Substitutions in a nanobody designed against a Catellatospora response regulator

The starting design was a 112-residue nanobody (VHH) modelled against a response regulator from Catellatospora, of which the sequence here may be one domain. All structures and binding outcomes were predicted by computer, and none was measured.

Target sequence: MPDRSPLRILLVEDDAGDALLVADALDTFGLAESIFHVEDGDQALTFLQDASSPRPDLVLLDLNLPRVSGHTVLSAVKNDQRLSTIPVVVFSTSSNPDDVQASYGSHANAYVVKPQDIDGYDEVIGAIYRFFDEIALRSPAPAA

Starting design: EVQLVESGGGLVQAGGSLRLSCVASGISIKNHMLAWYRQPPGNERDWVATIDGTVKFYADSVKGRFTVSRDNAKNTLYLQMNSLEPEDTATYYCWDGNARIWGQGTLVTVSS

Backbone model:
């Protein structure tokens, strides 16, 4: 049995195919029941602001969302004292420096460009998971 | 034997730049999660930056000033440190998350 709680991840992604690729990559780490998926910015804000919803350890956020944009979600999370400590990783198809700069200006914890194929998804999602599992959400520096 | 050896530390004035290197021997760093940490005098070792594949993360205190990179052909991890501040004074360590080993550290001193 696992000795610690699995990471709770809120995936904010309107594309069902991309969401499946992320979920499949995370399933490699046994996180199938720890991912919460919403399809637009409105649902993301409702989830995060609802006291009865589980508090995520990490938000994986697509910028291109219907109705309420990902930039609006990022800003809302980072300007709310209760939510601002939740790490937000922007996960976007855009490599445009303006989008990267805007996301960091709104206090995104990282900006990650979506890969072009399934193997790339495993690599990138694995890297994000390993960072948060091994470094960001754990005790002091790793033992040798 | 497996080792990580940092170099490039030294004394630099505030606003200056340094580039740290971490050379691995006895293992390949390709496809490994690699990180830089730093330990300010009298303090705990703090995380600075991580690189894993194409994905990079930075501590808030160094974003925009530091860049982590690697050169797989040279089996070397780098930290480019720009716009250095006195608060950046520390011993800098590299860490390989796959092999779970630390380097010995290189001292960086930033004077005002």
């Amino acid at each position: 049995m696992p000795d610690r709680s699995p990471l709770r991840i809120l995936l904010v992604e309107d594309d069902a195919g991309d969401a499946l690729l992320v979920a499949d990559a995370l399933d490699t780490f046994g996180l199938a029941e720890s991912i919460f998926h919403v399809e637009d910015g409105d649902q993301a804000l409702t989830f995060l602001q609802d006291a009865s919803s589980p508090r995520p350890d990490l938000v994986l956020l697509d910028l291109n969302l219907p109705r309420v944009s990902g930039h609006t979600v990022l800003s809302a999370v980072k300007n709310d004292q209760r939510l601002s400590t939740i790490p937000v990783v922007v996960f976007s198809t855009s490599s445009n420096p303006d989008d990267v700069q805007a996301s960091y200006g709104s206090h995104a914890n990282a900006y990650v460009v979506k890969p072009q194929d399934i193997d790339g998804y495993d690599e990138v999602i694995g890297a994000i998971y390993r960072f948060f599992d091994e470094i960001a959400l754990r005790s002091p520096a790793p033992a040798a | 034997e497996v080792q990580l050896v940092e170099s490039g530390g030294g004394l630099v004035q505030a606003g200056g730049s340094l580039r740290l290197s971490c050379v691995a021997s006895g293992i390949s760093i390709k496809n490994h999660m690699l990180a830089w940490y730093r330990q300010p005098p009298g303090n705990e070792r703090d995380w600075v930056a991580t690189i894993d594949g194409t994905v990079k993360f930075y501590a808030d205190s160094v974003k925009g000033r530091f860049t982590v990179s690697r050169d797989n052909a040279k089996n070397t991890l780098y930290l480019q440190m720009n716009s250095l501040e006195p608060e950046d004074t520390a011993t800098y360590y590299c860490w390989d998350g796959n092999a779970r080993i630390w380097g010995q550290g290189t001292l960086v001193t930033v004077s005002s």

Residues are numbered sequentially along each chain, without an antibody numbering scheme. The binder sat on a helical stretch near the target's C terminus. From CDR2, V55 packed against target V112, V124 and A127, and F57 against target A110, I128, F131 and F132. Binder W47 and T50 covered target F131 and I135, with M33 of CDR1 alongside. Salt bridges joined binder D52 to target R130 and binder R100 to target E134. Binder Y37, R45, W95 and W102 met the target's tail between A141 and A144, while binder K63 hydrogen-bonded to the backbone of target A108 and N109.

The first design carried G97N in CDR3, where the glycine had no steady contact with the target. Once this substitution was made, the predicted interaction was strengthened. N97 hydrogen-bonded to target E134, suggesting that the amide reached a partner that glycine could not. Nearby contacts shifted too: among other changes, binder R100 gained a hydrogen bond to the backbone of target A143, and binder T50 and W95 lost contact with target I135. This design became the running best.

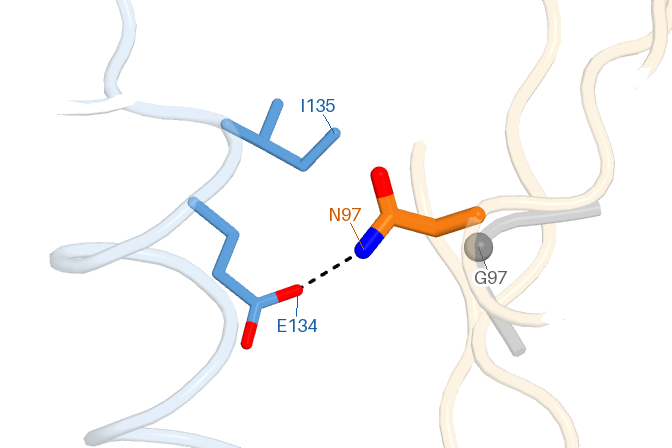
G97N near target E134 and I135, with the old residue in gray, the new one in orange and the target's residues in blue. The close-ups each come from a single predicted structure, whose polar contacts are dashed; a bond that most other predictions lack is treated as absent in the text.

D52M replaced the CDR2 aspartate that lay against target A127 and paired with target R130. Our calculations indicated that it strongly disfavored complex formation. The binder could no longer be placed reliably, leaving no new contacts to inspect. Methionine is longer and uncharged, so loss of the salt bridge was a likely cause.

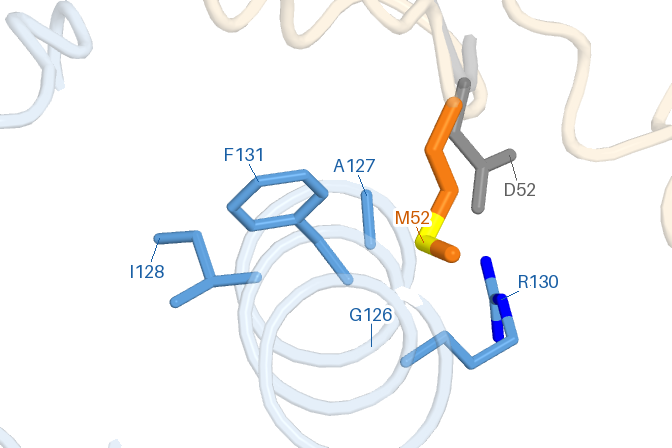
D52M laid onto the earlier pose, near target A127, R130 and F131.

D52N exchanged the same partner of target R130 for its amide counterpart. With D52N, the binder was predicted to bind much less tightly than the running best, and no dependable pose emerged. Asparagine keeps roughly the shape of aspartate and can still form hydrogen bonds, which pointed to the missing charge more than to size.

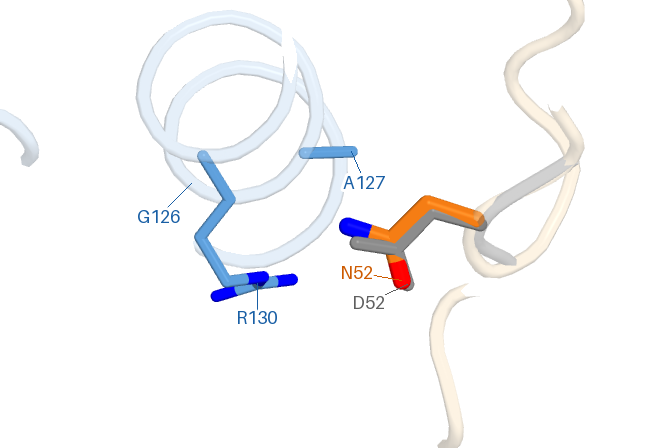
D52N laid onto the earlier pose, beside target G126, A127 and R130.

D52S put a small hydroxyl side chain at this contact with target A127 and R130. Once it was made, the modelled interaction was severely undermined, and the binder's placement was again uncertain. Three neutral residues of different character had fared alike, suggesting that this interface relied on a negative charge near target R130. The running best kept D52.

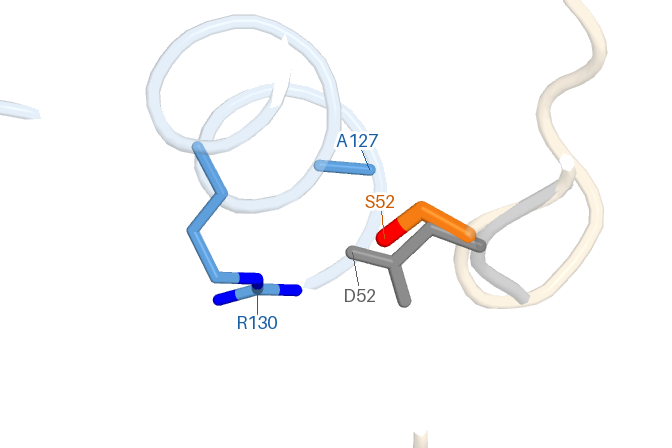
D52S laid onto the earlier pose, with target A127 and R130.

R100T changed the CDR3 arginine that hydrogen-bonded to the backbone of target A143. The calculations indicated that this disfavored complex formation. T100 made no steady contact, binder Y37 lost its packing with target A141, and binder W95 lost target P142 and A144. Threonine was probably too short to reach the tail, which the arginine may have helped to hold in this design.

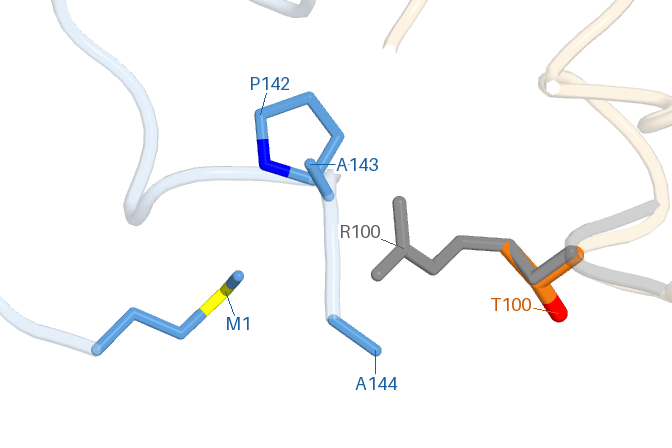
R100T with target P142, A143 and A144.

The next design combined M33G/T50I/R100V. In the running best, M33 rested against target R130, F131 and I135, T50 touched target F131, and R100 reached target A143. With these substitutions, the binder appeared in the model to bind less tightly. It also took a different pose, with V100 against target A102 and G105, G33 grazing target T72, and I50 grazing target L45, T72 and A76. Removing the methionine may have weakened the original site, but the effects of the three substitutions could not be separated.

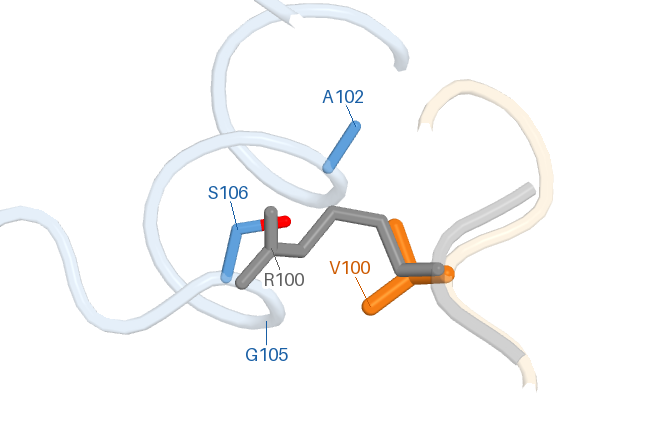
R100V near target A102, G105 and S106, with the old binder laid onto the new pose.

M33Q altered only the CDR1 methionine lying across target R130, F131 and I135. Once it was made, the predicted interaction was greatly weakened, and the model settled on no trustworthy arrangement. Glutamine has a similar length but a polar tip, which is probably costly to bury against phenylalanine and isoleucine.

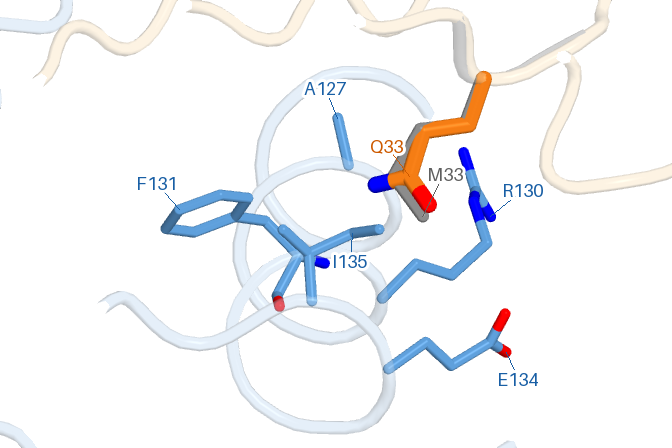
M33Q laid onto the earlier pose, among target R130, F131, E134 and I135.

F57L replaced the CDR2 ring that sat between target A110, on a strand, and target I128, F131 and F132, on the helix. Our calculations indicated that it strongly disfavored complex formation. No reliable pose was found. Since leucine is also hydrophobic, the site probably needed the greater reach or flat aromatic face of phenylalanine.

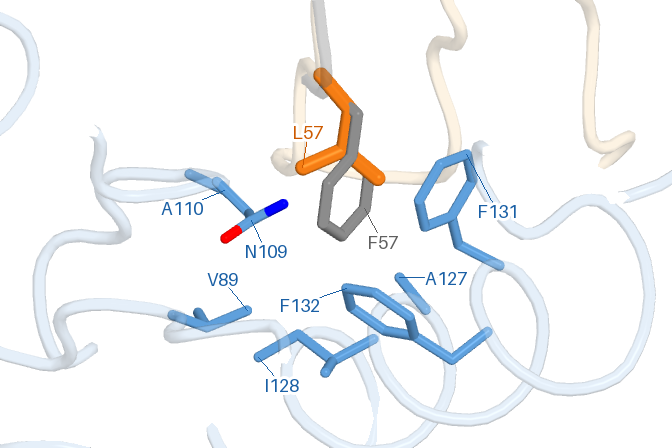
F57L laid onto the earlier pose, among target A110, I128, F131 and F132.

N97V removed the amide that hydrogen-bonded to target E134. With N97V, the binder was predicted to hold the target less tightly. V97 still packed against target E134, and the other contacts were unchanged. A valine side chain cannot donate a hydrogen bond to a carboxylate, so the advantage of asparagine over both glycine and valine probably lay in that bond.

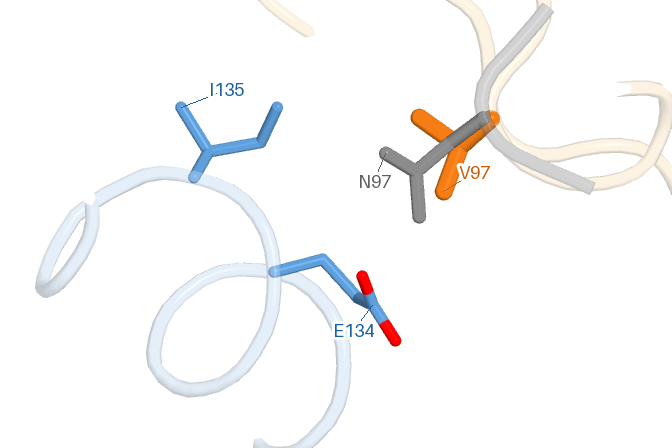
N97V beside target E134 and I135.

T50V swapped a hydroxyl for a methyl group on the CDR2 residue touching target F131. Once it was made, the computed interaction was strengthened. V50 packed against both F131 and I135 of the target, although binder V55 lost target V112 and binder F57 lost target F132. A fully nonpolar side chain of nearly the same shape likely suited this hydrophobic helix face better. T50V joined G97N in the running best.

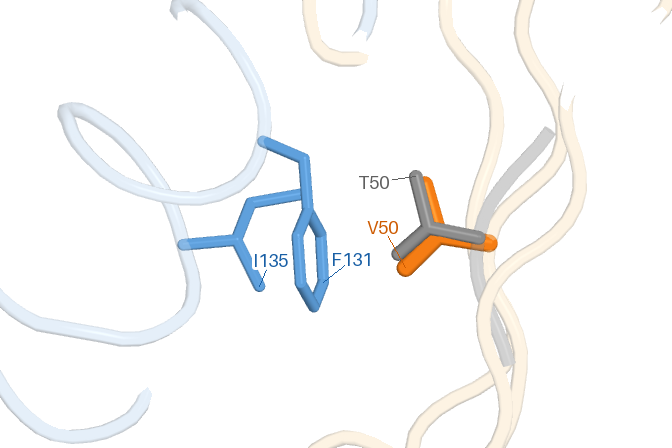
T50V beside target F131 and I135.

T54P changed a CDR2 threonine that only brushed target V124. The calculations indicated that it was roughly neutral toward complex formation. P54 packed against target E123, and binder F57 regained target F132. The loop seemed to tolerate the rigid proline, but the added contacts brought no clear benefit, and the substitution was not carried forward.

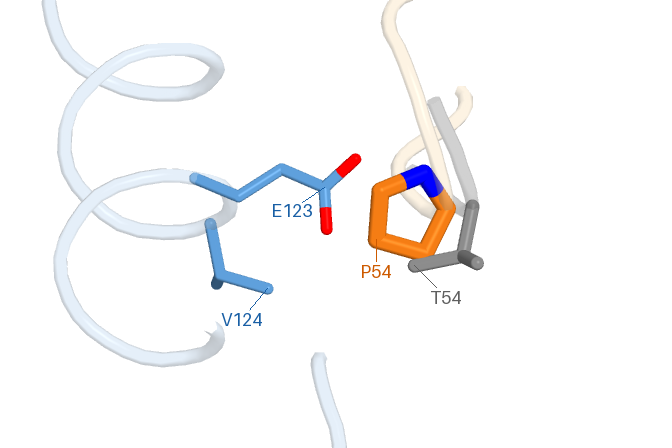
T54P with target E123 and V124.

M33Q/A35M/F57L changed three positions together. M33 lay on the target helix, A35 made marginal contact with target I135, and F57 packed against target A110, I128 and F131. With this combination, the binder was predicted to bind far less tightly, and it could not be positioned with confidence. M33Q and F57L had each been very unfavorable alone and could well account for the result. A35M did not rescue them, though its own effect remained unknown.

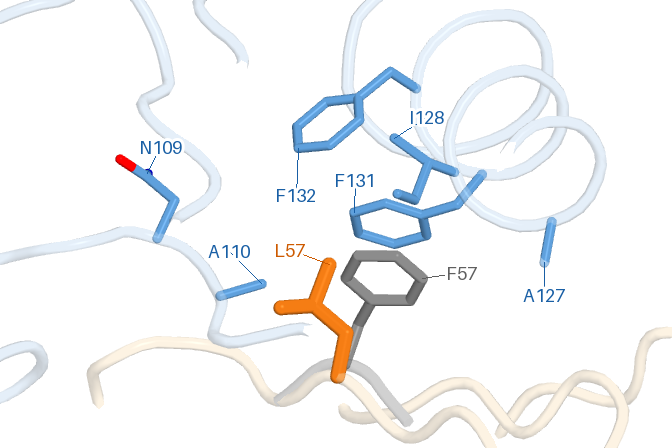
F57L from the combined design laid onto the earlier pose, near target A110, I128, F131 and F132.

D52S/N98D/A99E removed the aspartate that touched target A127 and paired with target R130, and added acids at two CDR3 positions that had no steady target contact. Once these substitutions were made, the predicted interaction was strengthened. S52 only grazed target A127, but D98 now formed a salt bridge with target R130, while E99 found no lasting partner. Binder M33 gained packing with target A127, binder V55 with target V112, and binder N97 with target I135.

D52S alone had been very unfavorable in an earlier design, so the likeliest reading was that D98 took over the pairing with target R130 from another loop. No design isolated N98D or A99E, however, and the gain could be assigned only to the set. All three were carried into the running best.

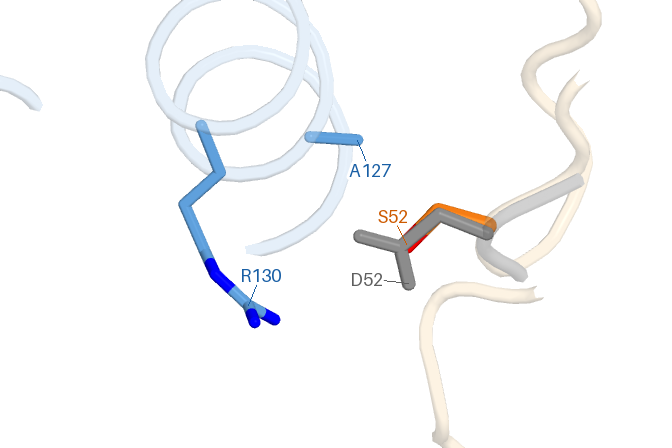
D52S from the combined design, with target A127 and R130.

K56L replaced a CDR2 lysine that had no persistent contact with the target. Our calculations indicated that it made little difference to complex formation. L56 made no steady contact either. Although it lay between the interface residues V55 and F57, its side chain probably pointed away from the target, where added hydrophobicity had nothing to pack against. K56 was retained.

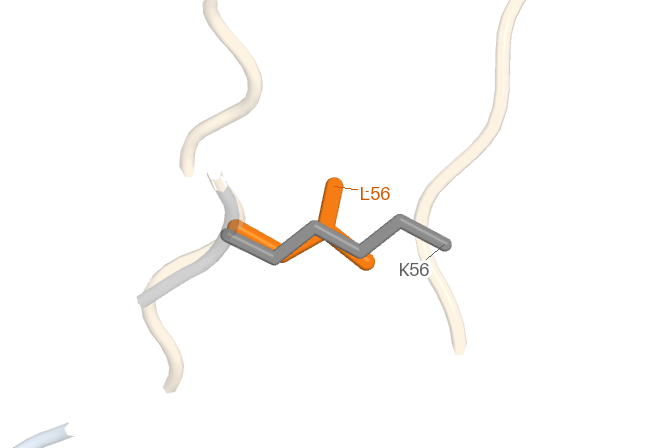
K56L, with no target residue close enough to be drawn.

G53L added a bulky side chain where a CDR2 glycine lightly touched target E123. With G53L, the binder appeared in the calculations to bind much less tightly, and no credible pose was obtained. The glycine's slight contact did not explain so large an effect. The loop may have needed a backbone conformation that favors glycine, or lacked room for leucine.

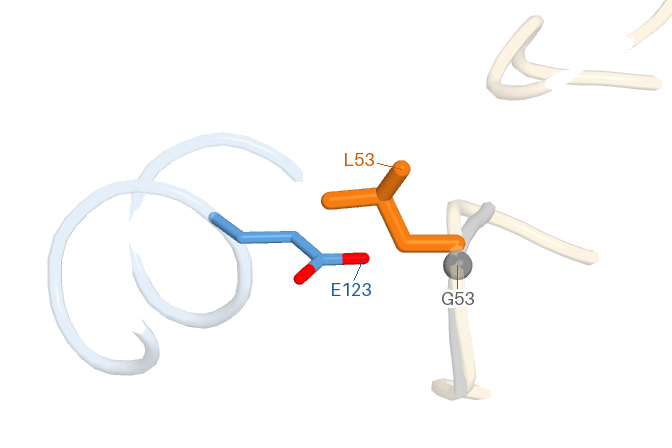
G53L laid onto the earlier pose, beside target E123.

R100L replaced an arginine that by now only skimmed target A143 and A144. Once it was made, the modelled interaction was preserved about as in the running best. L100 had no steady target contact. The contrast with R100T may reflect the background, since the arginine then had a hydrogen bond to lose and now contributed little, although a difference between leucine and threonine could not be excluded. The running best kept R100.

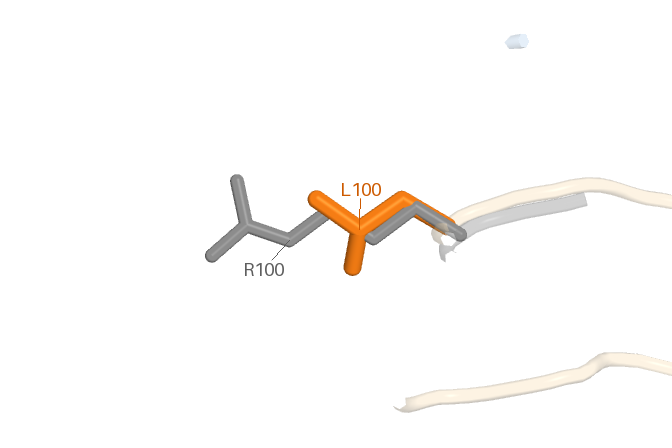
R100L, with no target residue near enough to be shown.

F57W enlarged the ring that packed against target A110, I128 and F131. Our calculations indicated that it disfavored complex formation. W57 kept those contacts and also reached target V89 and F132, but binder V55 lost target V112, and binder K63 lost its hydrogen bond to the backbone of target N109. The larger ring probably fitted at its neighbors' expense. Taken with the much larger penalty for leucine, this suggested a site suited to an aromatic ring of phenylalanine's size.

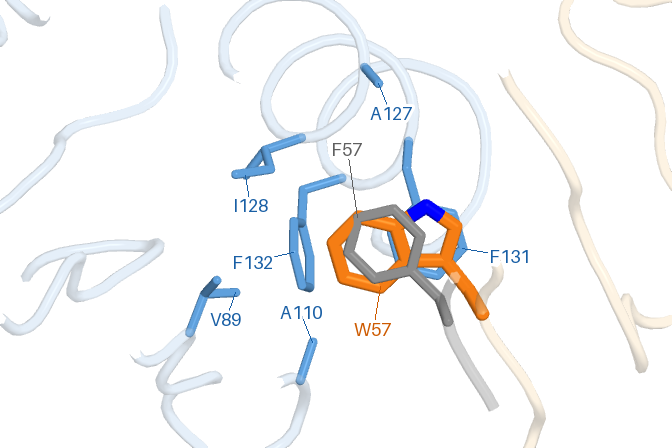
F57W among target V89, A110, I128, F131 and F132.

The best design overall was T50V/D52S/G97N/N98D/A99E. It was predicted to bind far better than the starting design, and its interface was modelled with confidence.

Final design: EVQLVESGGGLVQAGGSLRLSCVASGISIKNHMLAWYRQPPGNERDWVAVISGTVKFYADSVKGRFTVSRDNAKNTLYLQMNSLEPEDTATYYCWDNDERIWGQGTLVTVSS

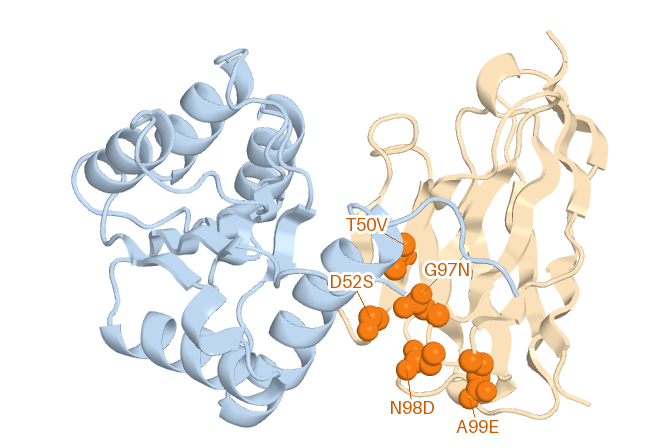
The whole final complex, with the target in pale blue, the binder in pale orange and the side chains that differ from the start as orange spheres.

For this target, the predictions favored close nonpolar packing over the helix face formed by A127, I128, F131 and I135 and the adjacent strand residues A110 and V112. On the binder, that meant methionine at 33, valine at 50 and phenylalanine at 57, supported by W47 and V55. They also favored partners for the charged residues on that helix: an acid for target R130, supplied from binder position 98 or 52, and a hydrogen-bond donor for target E134, supplied by binder N97. Binder Y37, R45, W95 and W102 covered target A141 and P142, and binder K63 met target Y104 and N109, though these positions, like 47 and 55, were never varied.

The predictions disfavored leaving target R130 without an acidic partner, as well as a polar glutamine at binder position 33, a smaller or larger residue at 57, a nonpolar valine at 97 and a bulky replacement for G53. Peripheral binder positions 54 and 56, and 100 once its hydrogen bond was gone, tolerated the substitutions tried there without a clear predicted gain.